Client: How does a small helical protein grip a surface that mixes charged side chains, hydrophobic patches and exposed backbone? My target is a bacterial CENP-V/GFA domain-containing protein, and I have an 85-residue minibinder.

Target sequence: MTAPGEKTGGCHCGAVRFTARDVPDTASICHCKMCRRWTGSALVGVSLPEGNVTWEGEAHIKTLQSTRWAERAWCQRCGSHLWFRVTLASAFSGEVEIPLGLFDEPDGFVVTSEIYIDKKPDAYAFDGADTRTQMTRAECVAKFSVLGEDEAE

Starting binder: GKQERLAALKEAVAVYAKLMEEVKDRPGMAKAYEDYKIAREGTQRVAEYVARGAIDDPEEIDELEREFRALVEKAKASLEKLRAQ

Modelled complex:
């Protein structure tokens, strides 16, 4: 039993656990090449402020700065993916993306967006596509910046 | 180099800026205008990313350049079809 608005989760082996507060009821799907290779399919994730998440078992967490602007984390004992986050100062700073599958109670989330939809393998599709925003890589690059807003022309 | 190619694409996209603004509300042009805007804004952002080291994969940069160029060509084809009326 947890406090209202609080959710818990963790890796497969139990060595890494988290408690998150003020968790939104929305999720997104990323089909980019890096997310596909990191997860084996697509990243279905929940985005929330990193200050709203408390991790236990940190000695078992490994990280990789996978691009100049982002890091990914996993449990070194079982391999479960833990988070993605932007590490450069930007409009995305301070947010963490947690795979939906890590939550102990994963029901009740609504997928509101799919990004990099043009990079999704043709072997599958997520039901309900007409109920959510879908963006190609070109659209994502045009619309979102991982750099600070004051660097715009 | 890659910055030079992106600058050339940025200039090529800019040629259509005034005309696309003039026709954006014409019937059948909404998709073309959207494609044009994606190409314009996306090209500018990729050039910014390359200059600041946020993207360093040459293959990804080439793919994005081709994707934006394809969007410009689609918008241009729609414009040519409109002007043939």
């Amino acid at each position: 039993m947890t406090a209202p608005g609080e959710k818990t989760g963790g890796c497969h082996c139990g060595a890494v656990r988290f408690t998150a507060r003020d968790v939104p009821d929305t999720a997104s799907i990323c089909h980019c090449k890096m997310c596909r290779r990191w997860t084996g399919s697509a990243l279905v994730g929940v985005s929330l402020p990193e200050g709203n998440v408390t991790w236990e078992g940190e000695a078992h967490i490994k990280t990789l700065q996978s691009t100049r602007w982002a890091e990914r984390a996993w449990c070194q004992r079982c391999g479960s993916h833990l988070w993605f986050r932007v590490t450069l100062a930007s409009a995305f700073s301070g947010e963490v993306e947690i795979p939906l599958g890590l939550f102990d109670e994963p029901d009740g989330f609504v997928v509101t967006s799919e990004i990099y939809i043009d990079k999704k393998p043709d072997a599958y599709a997520f039901d309900g596509a007409d109920t959510r925003t879908q963006m190609t890589r070109a659209e994502c690059v045009a619309k979102f910046s991982v750099l600070g807003e004051d660097e715009a022309e | 180099g890659k910055q030079e190619r992106l600058a050339a694409l940025k200039e090529a996209v800019a040629v259509y800026a005034k005309l696309m603004e003039e026709v954006k509300d014409r019937p059948g042009m909404a998709k073309a205008y959207e494609d044009y805007k994606i190409a314009r804004e996306g090209t500018q952002r990729v050039a910014e990313y390359v200059a600041r080291g946020a993207i360093d994969d040459p293959e990804e940069i080439d793919e994005l350049e081709r994707e934006f160029r394809a969007l410009v060509e689609k918008a241009k084809a729609s414009l040519e079809k409109l002007r043939a009326q």

Consultant: Each kind of surface needs a suitable partner within reach. Every structure and binding effect discussed here is inferred by computation, not observed.

The binder's second helix lies along the target's helical residues Ala138 to Ala142 and the loop after them, out to Glu151. Its third helix faces the target's Asp118, Lys119 and Arg137, and the connecting loop meets the target's Trp69. Replacements are always in the binder, and each mutant is made from and compared with the best design so far.

Client: What does Ser78Thr do?

Consultant: Predicted affinity is essentially unchanged. Neither side chain makes lasting contact with the target from this spot on the third helix, so serine stays.

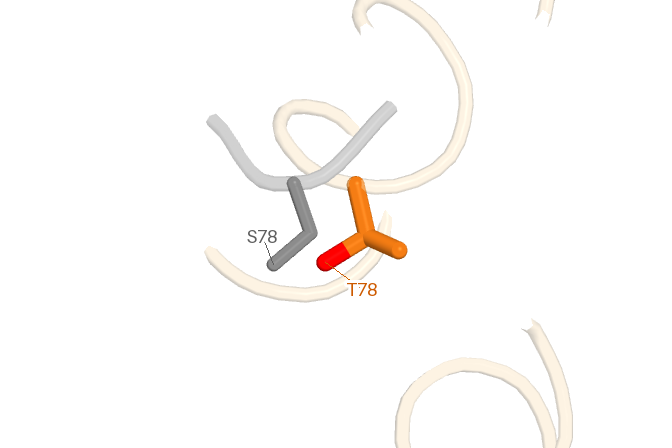
Ser78Thr has no target residue near enough to draw; close-ups show old side chains in gray, new ones in orange and target residues in blue. The close-ups each come from a single predicted structure, whose polar contacts are dashed; the discussion ignores those that don't recur across predictions.

Client: And Arg45Ala, on the second helix?

Consultant: Predicted affinity decreases. Arginine hydrogen-bonds to the backbone of the target's Val141 and Ala142 and rests against Val141, Phe144 and Ser145. Alanine has neither the reach nor the side-chain donors, which may matter in this design, although the mutant cannot be placed reliably. Arginine stays.

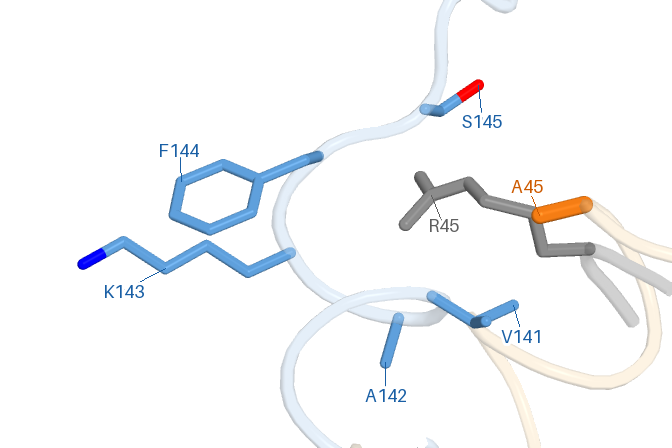
Arg45Ala beside the target's Val141, Ala142, Phe144 and Ser145.

Client: What about Glu67Lys?

Consultant: It is predicted to impair binding severely. This third-helix glutamate forms salt bridges with the target's Lys119 and Arg137, despite lying near the negative Asp118. The mutant has no dependable pose, but I infer that lysine turns those attractions into repulsion. We keep glutamate.

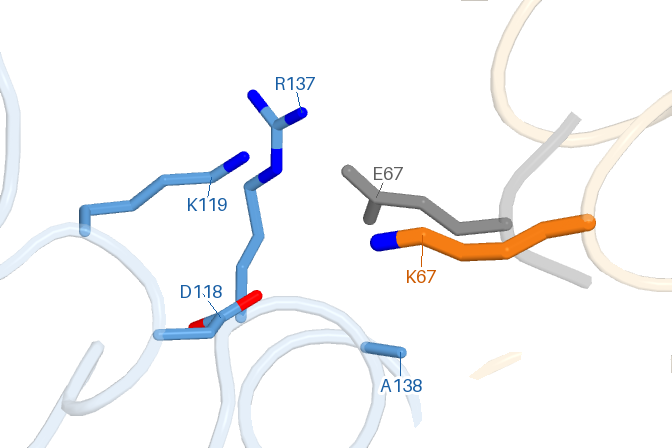
Glu67Lys, overlaid on the earlier pose, near the target's Asp118, Lys119 and Arg137.

Client: Suppose we combine Glu41Asp, Gly42His, Arg45Tyr and Ala54Arg?

Consultant: Predicted affinity falls sharply, so none is kept. Originally, Glu41 and Gly42 only graze the target around Ala142, Arg45 bonds to its backbone, and the backbone of Ala54 bonds to its Trp69. Histidine could crowd the space glycine leaves, and tyrosine cannot copy arginine's bonding, but the arrangement is uncertain and no single replacement can be blamed.

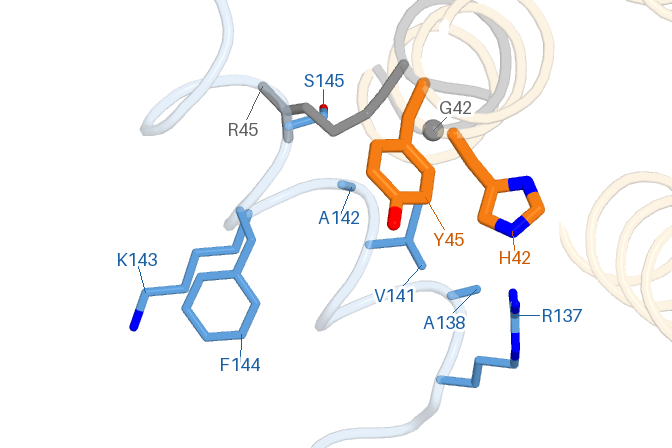
Arg45Tyr and Gly42His near the target's Val141, Ala142 and Phe144.

Client: How does Arg52Ala fare?

Consultant: It is predicted to be tolerated, with no real gain. At the end of the second helix, alanine retains contact with the target's Leu147 but gives up a salt bridge to Glu151. That pairing seems dispensable, perhaps because water competes for it. The design stays as it is.

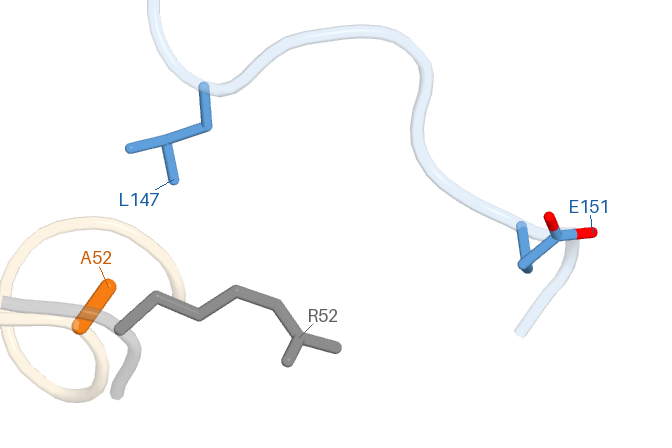
Arg52Ala with the target's Leu147 and Glu151.

Client: And Arg45Leu?

Consultant: Predicted affinity decreases greatly. Leucine offers hydrophobic bulk but cannot supply arginine's hydrogen bonds to the target's Val141 and Ala142 backbone. This particular design may depend on them, though no trustworthy pose emerges to confirm it. Arginine remains.

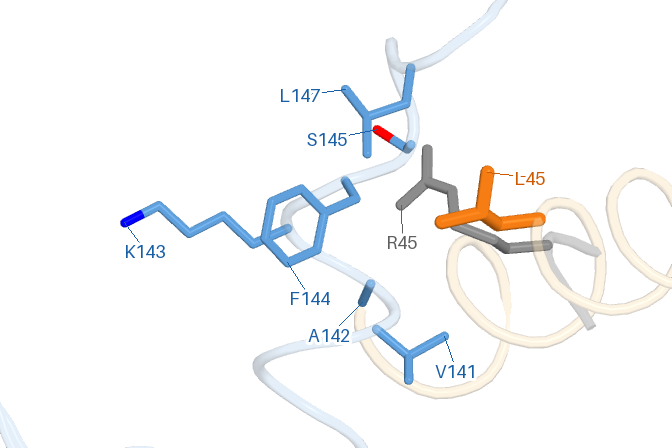
Arg45Leu facing the target's Val141, Ala142 and Phe144.

Client: What happens with Gln44Arg and Phe68Tyr?

Consultant: The pair is predicted to improve binding, and both carry forward. On the second helix, Arg44 reaches the target's Glu153, where glutamine had no stable contact. On the third, phenylalanine touched the target's Ala138 and Val141; tyrosine stays against Ala138 and hydrogen-bonds to its backbone, while the binder's Ile38 loses touch with that alanine. Positive charge near an acidic stretch and an added hydroxyl are both plausible contributors.

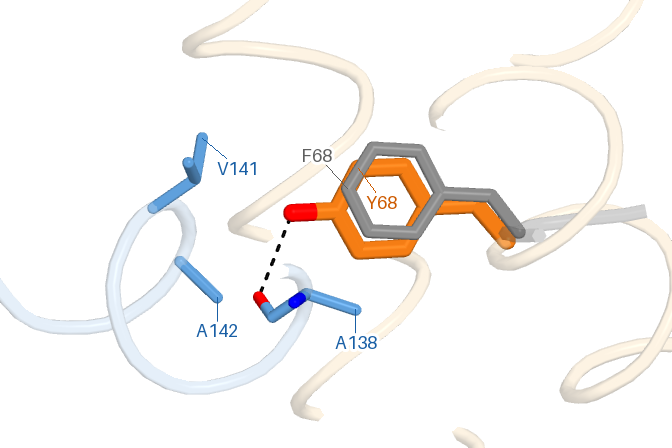
Phe68Tyr beside the target's Ala138, Val141 and Ala142.

Client: What about Leu64Ile?

Consultant: It is predicted to be very damaging. From the third helix, leucine nestles against the target's Arg137 and Val141, whereas isoleucine only brushes Arg137. The two have the same atoms, but isoleucine branches next to the backbone, which probably puts its bulk in the wrong place. Leucine is retained.

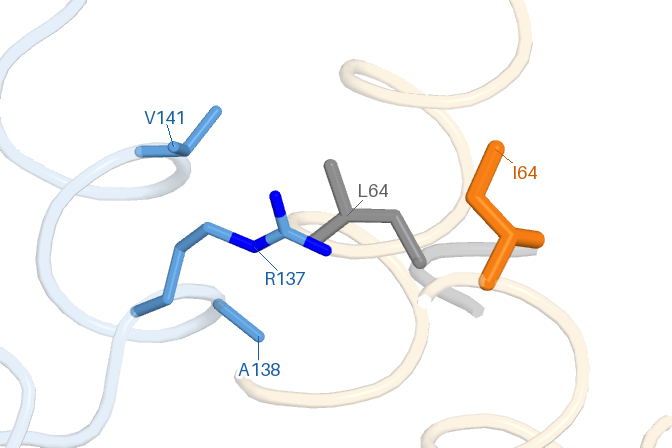
Leu64Ile near the target's Arg137 and Val141.

Client: And Ala54Ile, in the connecting loop?

Consultant: Predicted affinity rises, and isoleucine joins the best design so far. Alanine touched the target's Leu147 and bonded to Trp69 through its backbone; isoleucine instead lies against both side chains. The added hydrophobic contact seems to outweigh the loss of that bond, of the binder's Glu41 contact with target Ala142, and of its Tyr49 bond to the target's Phe144 backbone.

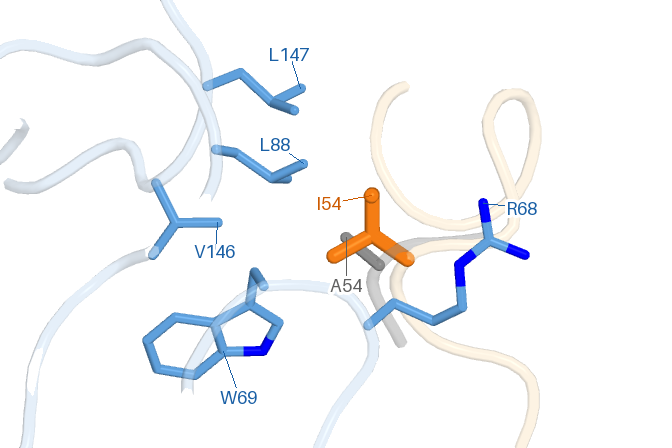
Ala54Ile with the target's Trp69 and Leu147.

Client: What do Lys2Arg, Val15Ala, Glu48Ile and Leu64Met do together?

Consultant: Predicted affinity increases, so all are adopted. Positions 2 and 15, on the first helix, stay clear of the target. On the second, position 48 moves from the target's Leu147 to Glu151 and Glu153, shedding a negative charge near that acidic stretch. Flexible Met64 touches the target's Arg137 and Val141, whereas leucine in the preceding design touches just Arg137. Either could help, but their shares cannot be separated.

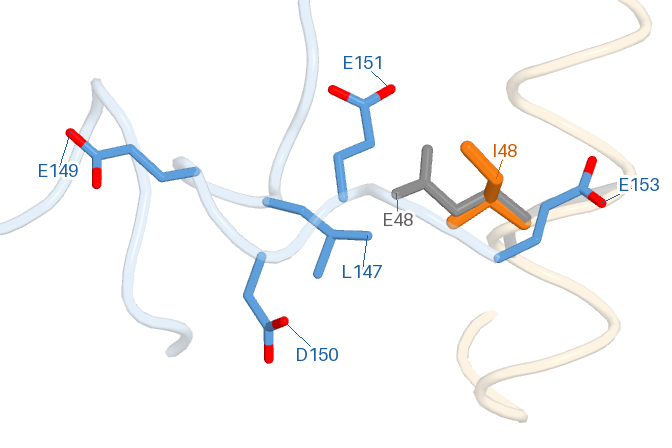
Glu48Ile among the target's Leu147, Glu151 and Glu153.

Client: How about Val46Leu with Glu67Gln?

Consultant: They are predicted to impair binding greatly and are dropped. Position 46 skims the target's Val141 either way. Neutral Gln67 hydrogen-bonds to the target's Asp118 and Thr136 and touches Ala138, but forfeits the salt bridges to Lys119 and Arg137. The binder's Glu60 takes over from Glu63 at Arg137, and its Asp56 parts from the target's Arg68. I suspect the lost charge, though Leu46 may contribute.

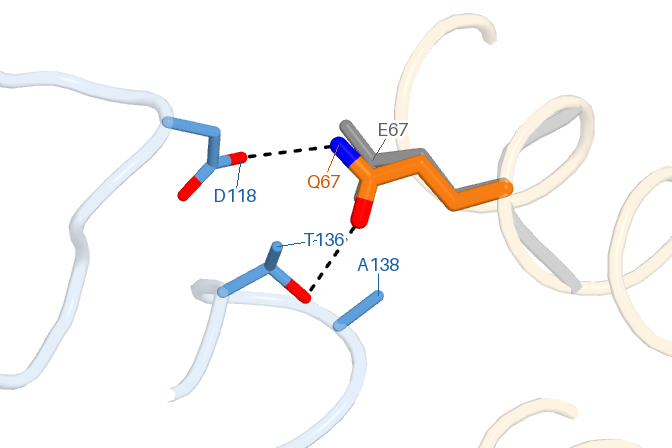
Glu67Gln, with the old binder overlaid on the new pose, near the target's Asp118, Thr136 and Ala138.

Client: And Val46Leu, Ile48Val, Ile54Ser and Glu60Leu?

Consultant: Predicted affinity falls steeply, and we discard the set. The shorter Val48 no longer reaches the target's Glu151 and Glu153, while Ser54 keeps Leu147 but loses Trp69. Position 46 loses its faint touch on the target's Val141, and position 60 remains marginal at Arg137. Reduced hydrophobic coverage is a reasonable, unproven explanation.

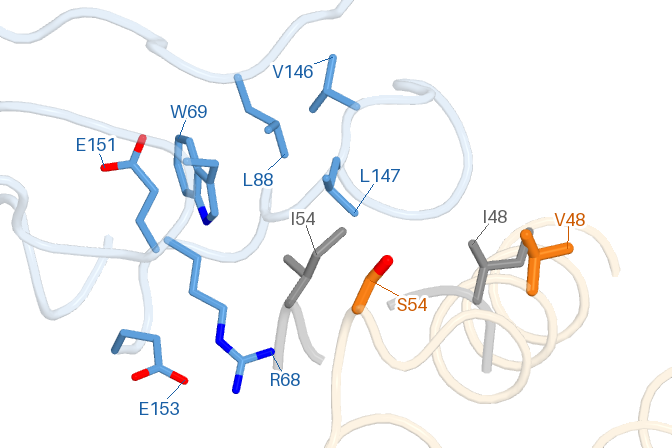
Ile54Ser and Ile48Val with the target's Trp69, Leu147, Glu151 and Glu153.

Client: What of Ile38Phe, Glu41Met, Asp56Pro and Glu67Asp?

Consultant: This mutant is predicted to be highly damaging and is set aside. Beforehand, Ile38 touches the target's Glu139 and Glu41 its Ala142, while Asp56 pairs with its Arg68 and Glu67 with its Lys119 and Arg137. Proline removes a charge and aspartate shortens an acid's reach, but without a credible pose the cause stays open.

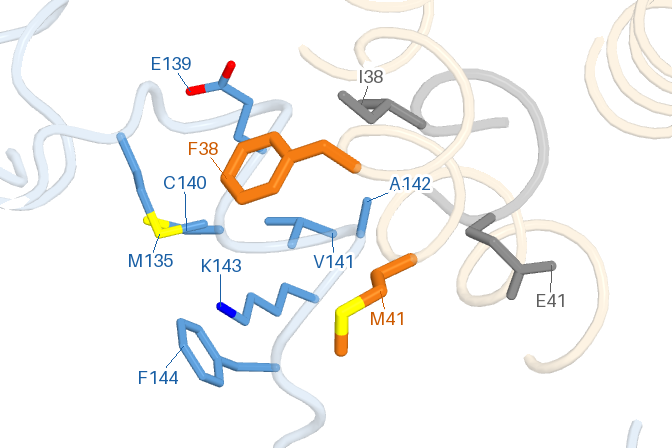
Ile38Phe and Glu41Met, overlaid on the earlier pose, near the target's Glu139 and Ala142.

Client: What about Lys10Tyr with Ile48Tyr?

Consultant: Predicted affinity decreases, so neither stays. Position 10, on the first helix, is away from the interface. Tyr48 keeps the target's Glu151 but exchanges Glu153 for Leu147. The binder's Ile38 gains target Ala138, while its Arg45 loses Phe144 and its Asp56 loses Arg68. The ring may nudge the binder out of position, although the contacts do not settle this.

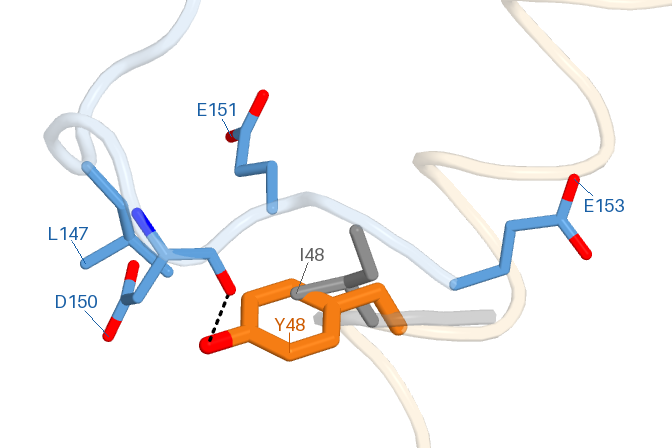
Ile48Tyr with the target's Leu147, Glu151 and Glu153.

Client: And Glu41Ala?

Consultant: Predicted affinity holds about level. Alanine touches the target's Ala142 as glutamate does, suggesting that the charge is unnecessary. The binder's Glu60 gains a salt bridge to target Arg137, while its Arg45 and Asp56 again lose Phe144 and Arg68, so those losses need not be costly. Glutamate stays.

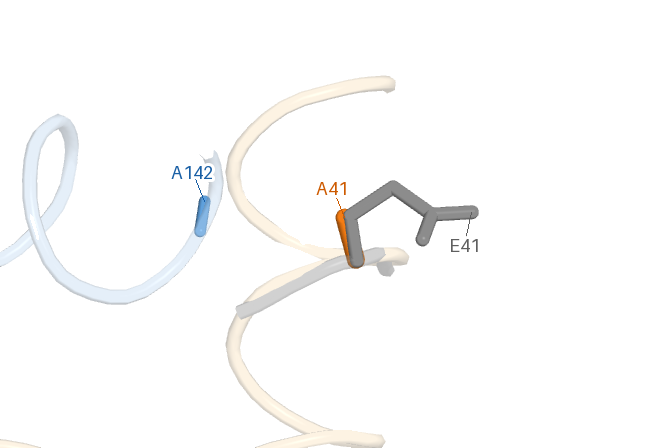
Glu41Ala next to the target's Ala142.

Client: What follows from Lys10Leu, Arg44Phe, Tyr49Phe and Tyr68Phe?

Consultant: A large fall in predicted affinity, so none is retained. In the best design so far, Arg44 forms a salt bridge with the target's Glu151, Tyr49 bonds to its Val146 backbone while touching Val146 and Leu147, and Tyr68 bonds to its Ala138 backbone. Lys10 has no partner. Phenylalanine lacks the charge and hydroxyls involved, a likely cost, though the mutant's placement is unresolved.

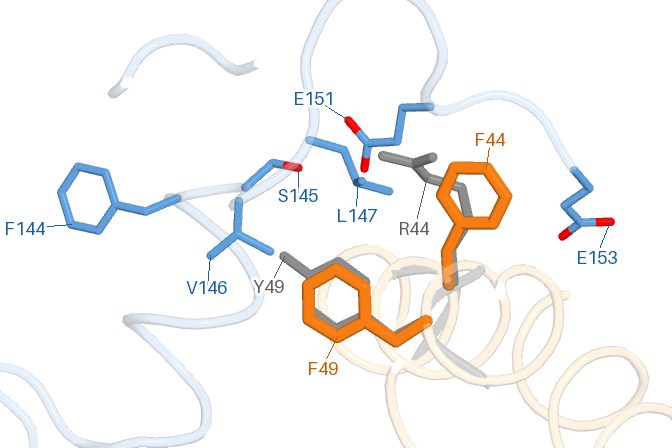
Tyr49Phe and Arg44Phe, overlaid on the earlier pose, near the target's Val146, Leu147 and Glu151.

Client: And Glu63Arg with Glu67Asp?

Consultant: They are predicted to impair binding badly, and both glutamates stay. Each pairs with the target's Arg137, and Glu67 also with Lys119. Arginine would bring like charges together and aspartate may fall short, but these are inferences from a mutant with no settled pose.

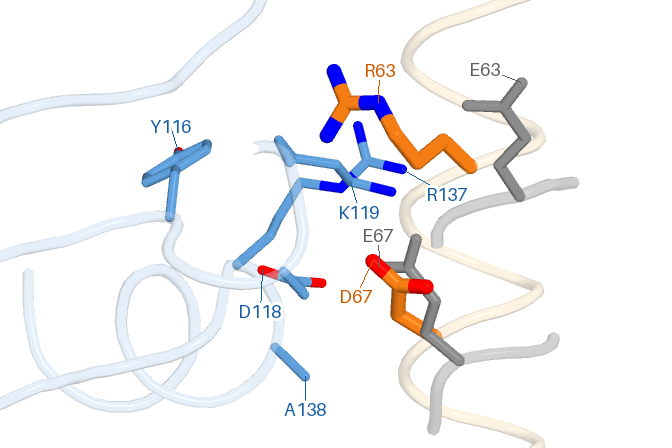
Glu67Asp and Glu63Arg, overlaid on the earlier pose, near the target's Lys119 and Arg137.

Client: What about Lys10His with Arg45Leu?

Consultant: Predicted affinity hardly changes, and the pair is not adopted. His10 is off the interface. Leu45 touches the target's Ala142 and Ser145, giving up arginine's backbone bonds and its salt bridge to Glu151. The binder's Ile38 gains target Ala138 and Ala142, and Ile48 takes over Leu147 from Ile54. Since Arg45Leu is predicted to be very damaging in the starting design, the replacements adopted since may compensate, though an effect of His10 cannot be excluded.

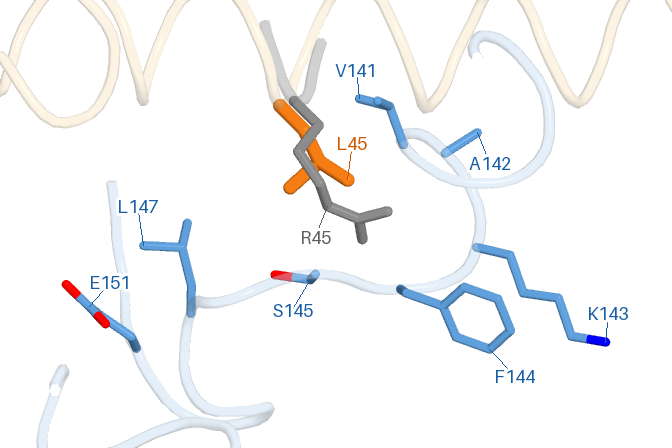
Arg45Leu with the target's Ala142, Ser145 and Glu151.

Client: Which design is best overall?

Consultant: The one carrying Lys2Arg, Val15Ala, Gln44Arg, Glu48Ile, Ala54Ile, Leu64Met and Phe68Tyr. Its predicted affinity is far above the starting binder's, and its interface is modelled with confidence.

Final binder: GRQERLAALKEAVAAYAKLMEEVKDRPGMAKAYEDYKIAREGTRRVAIYVARGIIDDPEEIDEMEREYRALVEKAKASLEKLRAQ

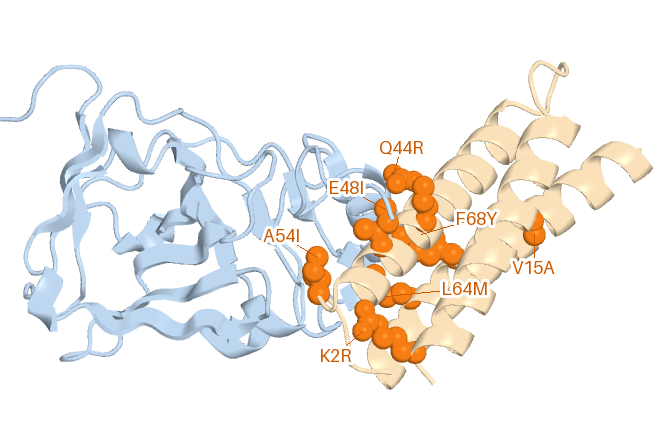
The final complex, with the target pale blue, the binder pale orange and side chains that differ from the start as orange spheres.

Client: So what does this target want from a binder?

Consultant: The predictions favor glutamates at binder positions 63 and 67, facing the target's basic patch of Lys119 and Arg137. They favor hydrophobic side chains of suitable shape: isoleucine at 54 against the target's Trp69 and Leu147, and methionine or leucine at 64 against its Arg137 and Val141.

For the target's exposed backbone, they favor hydrogen-bond donors, namely the binder's Arg45, Tyr49 and Tyr68, although the need for Arg45 depends on context. Near the target's acidic Glu151 and Glu153, they favor arginine at 44 and isoleucine at 48. Support for 44, 48, 49, 63, 68 and methionine at 64 comes only from combined replacements, while binder positions 41, 52 and 78 appear forgiving.

The clearest things to avoid are a positive charge at 67 and isoleucine at 64. Less certainly, the predictions argue against neutralizing or shortening Glu67, shrinking Ile48 and Ile54, putting a ring at 48, or stripping the hydroxyls from Tyr49 and Tyr68.